The target was a bilaterian ferroxidase, possibly a single domain of it.

Target sequence: MGGVFTGTAHCCVRCVRYHDPVVVDVTPREPLSPATYEAVCEETLESLCSALEELLETAASQPGVDVELSNGVLTVKLGEAGTYVINKQSPNQQIWLSSPVSGPKRYDFVDDGWVYRRDGLQLHELLSRELSQLLGTSVDLSSCSHTGS

Starting minibinder: QDDDDDDELLEQYEEFLEMFKELLERLKKADKKDYKKNKELLEMLLKMLQQFLKKMKKRKKQKR

All structures and binding effects described here were computed, not measured.

## Position 22

The predicted binding outcome for E to L at position 22, against the starting design as parent, was a wash. In the binder's first helix, E22 had made a hydrogen bond to target N92 and a salt bridge to R106. Leucine instead lay against target W96, while binder E18 lost its salt bridges to R106 and R118. The new nonpolar contact may have offset the polar losses. The parent stayed.

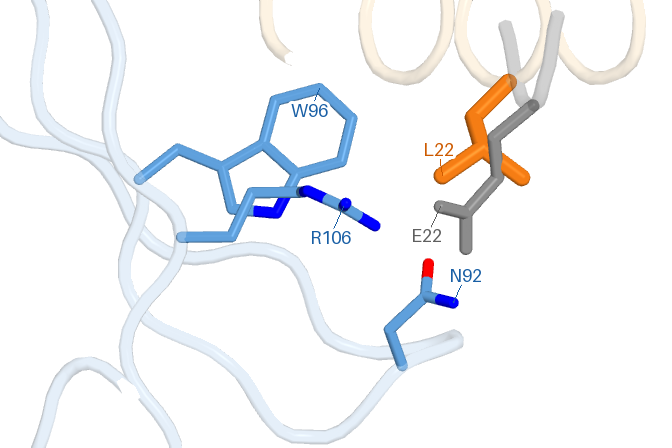
E to L at position 22 near target N92, W96 and R106, with the old side chain gray, the new one orange and target residues blue. Each close-up shows one of several predicted models, with close polar atoms joined by dashes; the discussion ignores those that don't recur across predictions.

## Positions 19 and 37

The computed binding call for M to Y at position 19 with K to Q at position 37 was a loss. M19 had nestled among target W96, P104 and R106, whereas K37, in the second helix, had no regular partner. The variant could not be placed reliably. A rigid ring may fit poorly where flexible methionine sat, but neither substitution was isolated.

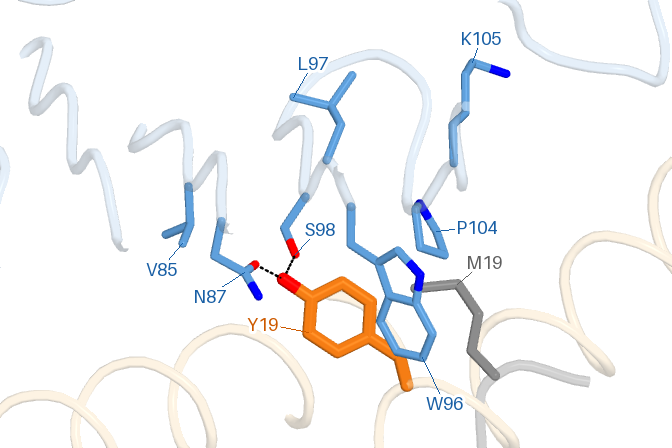
M to Y at position 19, with target W96, S98 and P104.

## Positions 12, 23 and 44

Together, Q to M at position 12, L to F at position 23 and M to Q at position 44 were predicted to weaken binding. Q12 had hydrogen-bonded to the target's S102 backbone, L23 had touched W96, and M44 had no consistent contact. Methionine cannot reproduce glutamine's hydrogen bonding, but with the variant's placement uncertain, the cause remained open.

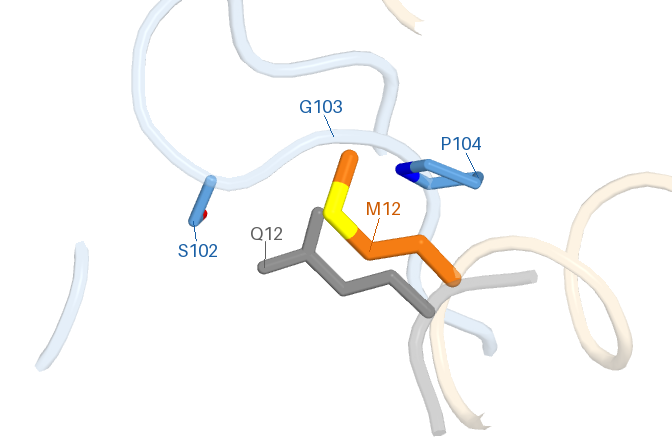
Q to M at position 12, with target S102, G103 and P104.

## Position 16

For F to P at position 16, the modelled outcome relative to the parent was a loss. F16 had rested against target P104, and the variant had no dependable binding mode. Proline removes the aromatic ring and lacks the backbone NH a helix needs, so it probably disturbed the first helix.

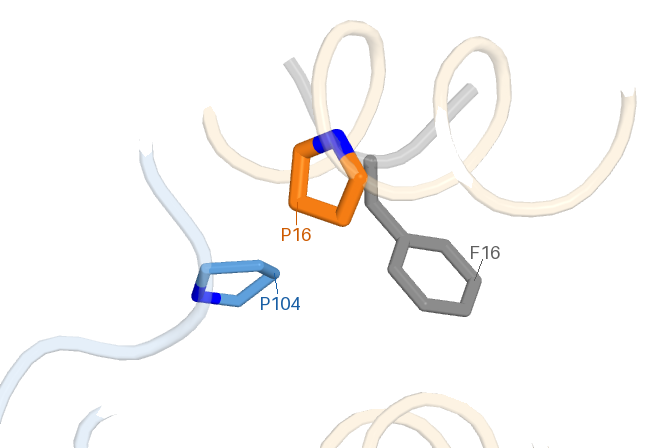
F to P at position 16, beside target P104.

## Position 48

The predicted binding call for M to Y at position 48 was a gain. From the second helix, M48 had contacted only target S98. Tyrosine kept that contact, reached W96 and hydrogen-bonded to N87. A ring tipped with a hydroxyl seemed well suited to these strands, which mix aromatic and polar side chains. This variant became the parent.

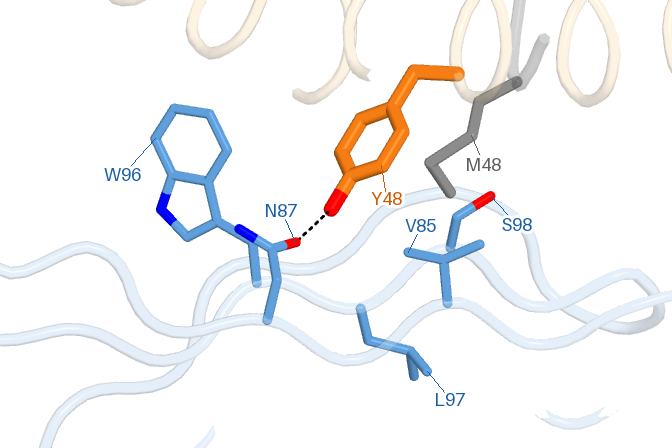
M to Y at position 48, with target N87, W96 and S98 and the old binder laid onto the new pose.

## Positions 26, 36 and 47

Combining R to Q at position 26, K to E at position 36 and K to L at position 47 made predicted binding much stronger. Q26 retained arginine's contacts with target Q89 and P91 but gave up the hydrogen bond to N92. Position 36 stayed out of the interface. K47 had only grazed target T75 and V85, whereas leucine settled against V85, and binder Q51 gained contacts with V85 and S98. Better nonpolar cover of the valine was a plausible cause, though no substitution was tested alone. All three were carried forward.

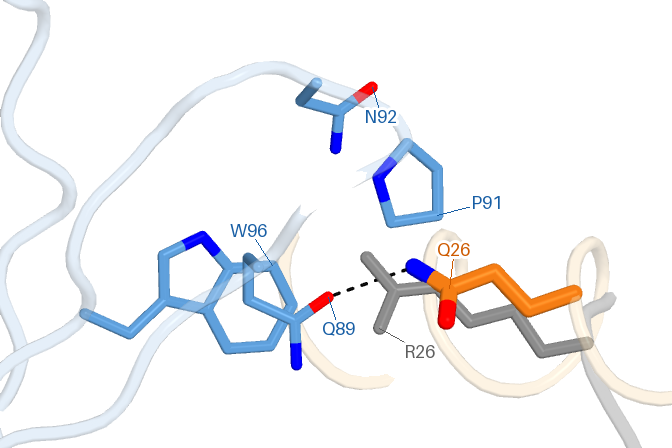
R to Q at position 26, with target Q89, P91 and N92.

## Positions 15 and 47

The computed outcome for E to F at position 15 with L to I at position 47 was a large loss against the parent. E15 had formed salt bridges with target R106 and R118, and L47 had covered V85. No trustworthy pose emerged. Removing the acid beside those arginines was a likely cost, although isoleucine's different branching may have contributed.

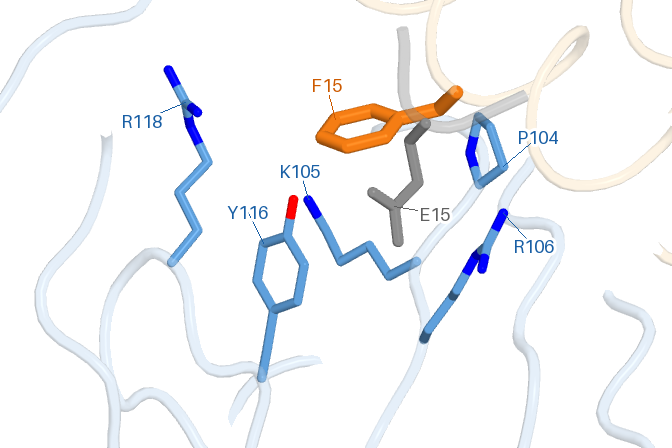
E to F at position 15, with target P104, R106 and R118.

## Positions 16 and 44

The modelled binding call for F to Y at position 16 with M to L at position 44 was a gain. F16 had by now only brushed target P104; tyrosine lay against it and hydrogen-bonded to S98. L44 touched target N87, as methionine had in the parent. Binder Q51 added a hydrogen bond to the S98 backbone, while E11 and E14 lost contact with target R118. The richer bonding around S98 may explain the gain, but credit belonged to the pair, and both entered the parent.

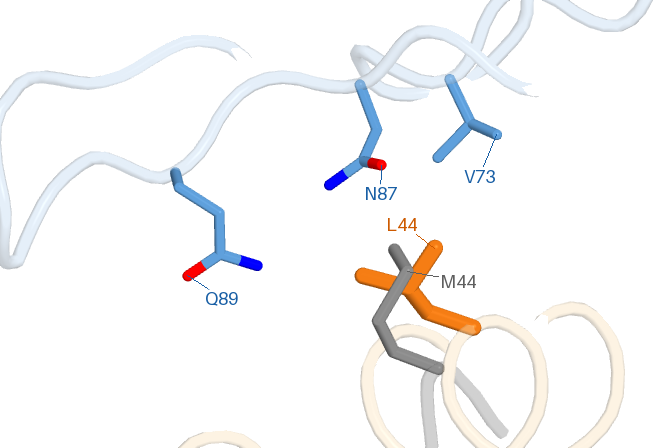
M to L at position 44, with target V73, N87 and Q89.

## Position 51

On this prediction, Q to N at position 51 made binding much weaker. Q51 had hydrogen-bonded to the target's T83 backbone and to both backbone and side chain of S98, while leaning on V85. Asparagine held none of these contacts. It carries the same amide on an arm one carbon shorter, so reach appeared essential.

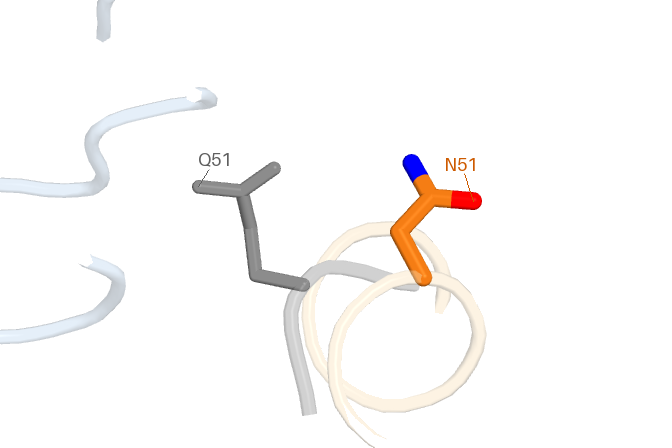
Q to N at position 51, with the old binder laid onto the new pose and no target residue near enough to draw.

## Positions 23 and 51

The predicted outcome for L to R at position 23 with Q to N at position 51 was a large loss relative to the parent. The variant's placement was unreliable. Arginine replaced a nonpolar partner of target W96 with a charge, but since N51 had been so costly alone, its own effect could not be judged.

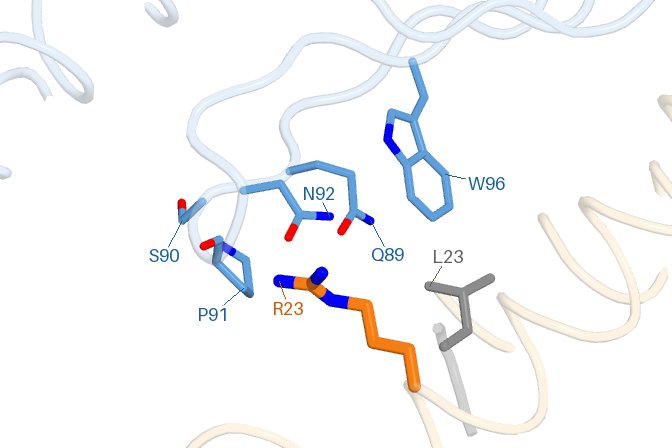
L to R at position 23, with target Q89, N92 and W96 and the variant laid onto the parent's pose.

## Positions 1 and 12

The computed binding call for Q to S at position 1 with Q to K at position 12 was essentially no change. Neither residue at the binder's N-terminus engaged the target. K12 still touched target P104 but lost glutamine's G103 contact and S102 backbone hydrogen bond, suggesting that these were dispensable. The parent was kept.

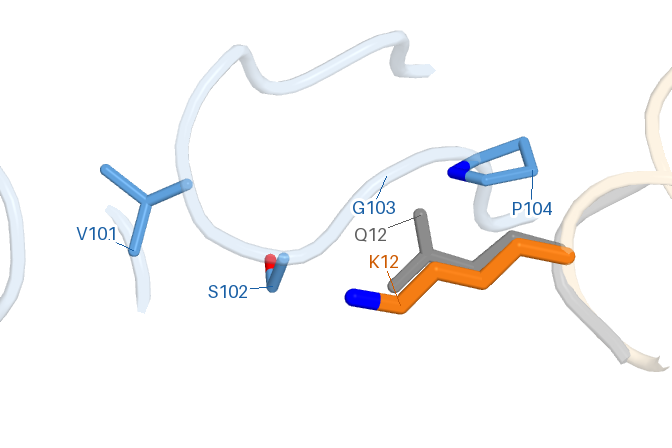
Q to K at position 12, with target S102, G103 and P104.

## Positions 15 and 18

E to Y at position 15 with E to A at position 18 was predicted to weaken binding. The binder adopted a different pose, with Y15 against target W96, S98 and P104, and A18 against W96. These contacts apparently did not compensate for E15's salt bridges to R106 and R118. E18 had only skimmed R106, though its charge may also have mattered.

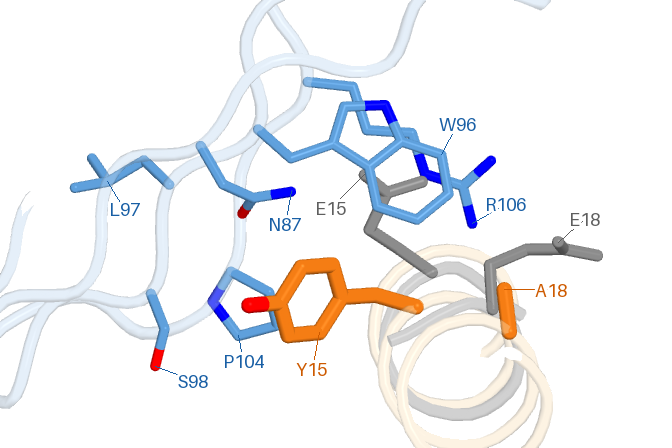
E to Y at position 15 and E to A at position 18, with target W96, P104 and R106 and the old binder laid onto the new pose.

## Position 23

Compared with the parent, the modelled outcome for L to F at position 23 was a wash. Phenylalanine met target W96 as leucine had, and binder Y48 picked up a contact with target L97. The site seemed to accept either hydrophobic side chain, and leucine was retained.

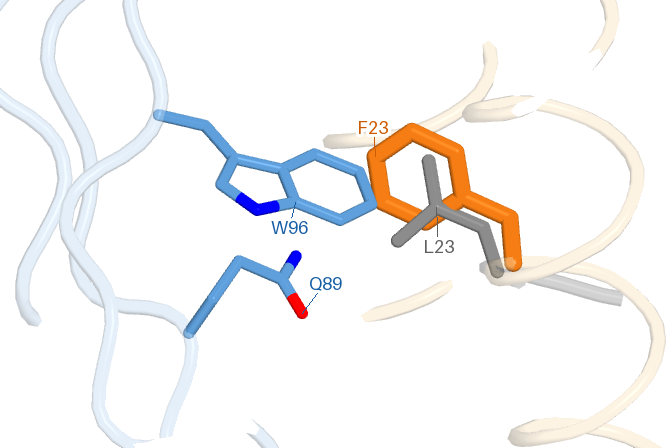
L to F at position 23, with target Q89 and W96.

## Positions 18 and 23

The predicted binding call for E to N at position 18 with L to F at position 23 was a large loss, with no reliable pose. Because F23 alone had been neutral, suspicion fell on N18 or the combination. E18's marginal contact with target R106 did not explain so large an effect. Lost negative charge, or asparagine's poor helix propensity, might have been responsible.

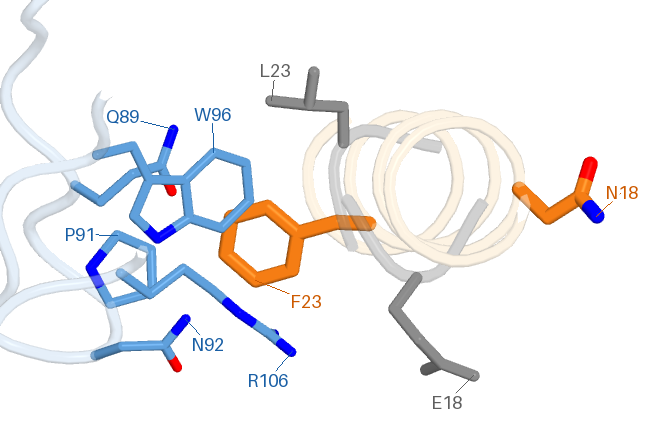
L to F at position 23 and E to N at position 18, with target W96 and R106 and the variant laid onto the parent's pose.

## Position 44

On this prediction, L to Y at position 44 made binding much weaker. The pose shifted, and tyrosine lay against target V85 instead of N87. Binder L47 lost V85, and the hydrogen bonds from Y16 to target S98 and Y48 to target N87 disappeared. The ring was probably too bulky for the original arrangement, and new contacts from binder E15, E18 and L41 did not make up the difference.

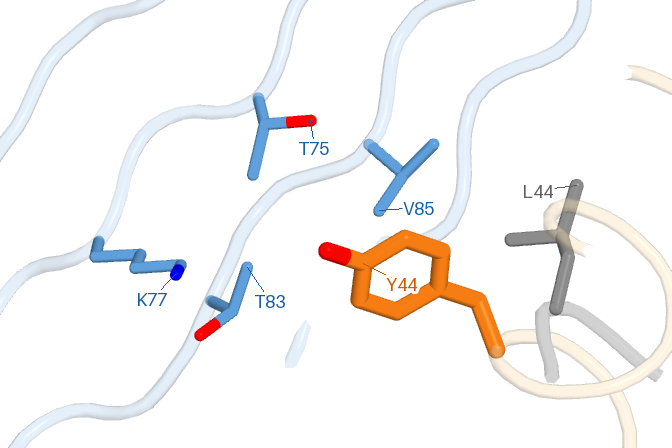
L to Y at position 44, with target T75, T83 and V85 and the old binder laid onto the new pose.

## Positions 16 and 26

The computed outcome for Y to R at position 16 with Q to F at position 26 was a large loss against the parent. Y16 had engaged target S98 and P104, and Q26 target Q89 and P91. The variant could not be positioned with confidence. Arginine brought positive charge toward an already basic patch, and phenylalanine could not hydrogen-bond to Q89, so either might have hurt.

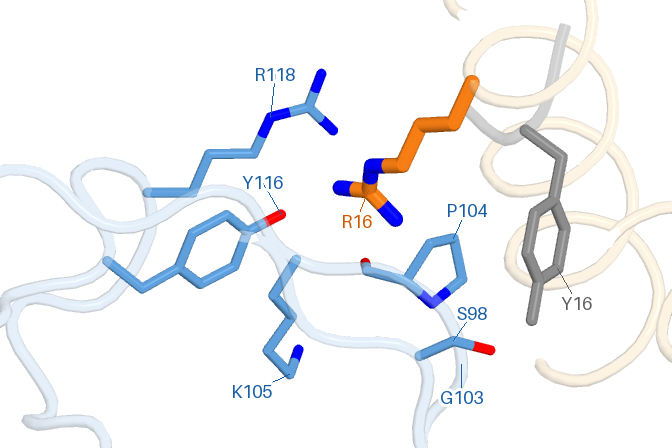
Y to R at position 16, with target S98, P104 and K105 and the variant laid onto the parent's pose.

## Positions 19, 44 and 47

The modelled binding call for M to S at position 19, L to N at position 44 and L to R at position 47 was a large loss. S19 kept target W96 and hydrogen-bonded to R106 but no longer reached P104 or K105. N44 hydrogen-bonded to target N87, Q89 and the K88 backbone, while R47 left V85 for V73. The added hydrogen bonds apparently could not replace the lost nonpolar contacts, though the substitutions were not separated.

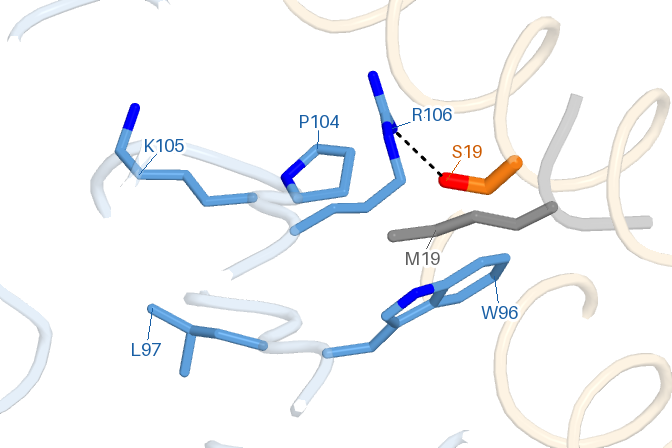
M to S at position 19, with target W96, P104 and R106.

## What the predictions favored

The best design carried Y16, Q26, E36, L44, L47 and Y48. It had a confidently modelled interface and was predicted to bind far better than the start.

Final sequence: QDDDDDDELLEQYEEYLEMFKELLEQLKKADKKDYEKNKELLELLLLYLQQFLKKMKKRKKQKR

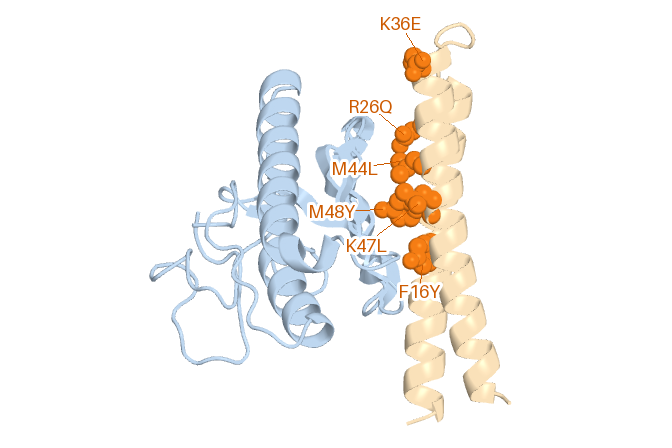
The final complex, with the target pale blue, the binder pale orange and side chains that differ from the start as orange spheres.

The predictions favored a binder that covered the target's strands around V85, N87, W96 and S98 with nonpolar surface and well-placed hydrogen bonds. In the second helix, the clearest preferences were tyrosine at 48, spanning W96 and N87, and glutamine at 51, long enough to reach T83 and S98. Leucines at 44 and 47, facing N87 and V85, arrived alongside other substitutions and were less firmly established.

In the first helix, the favored arrangement had glutamate at 15 facing target R106 and R118, tyrosine at 16 for S98 and P104, methionine at 19 and leucine or phenylalanine at 23 against W96, and glutamine at 26 for Q89. Positions 1, 12 and 22 tolerated some change.

The predictions argued against proline at 16, tyrosine at 44 and a shorter amide at 51. On evidence from combined substitutions, they also disfavored removing the acids at 15 and 18, or making 19, 44 and 47 polar together.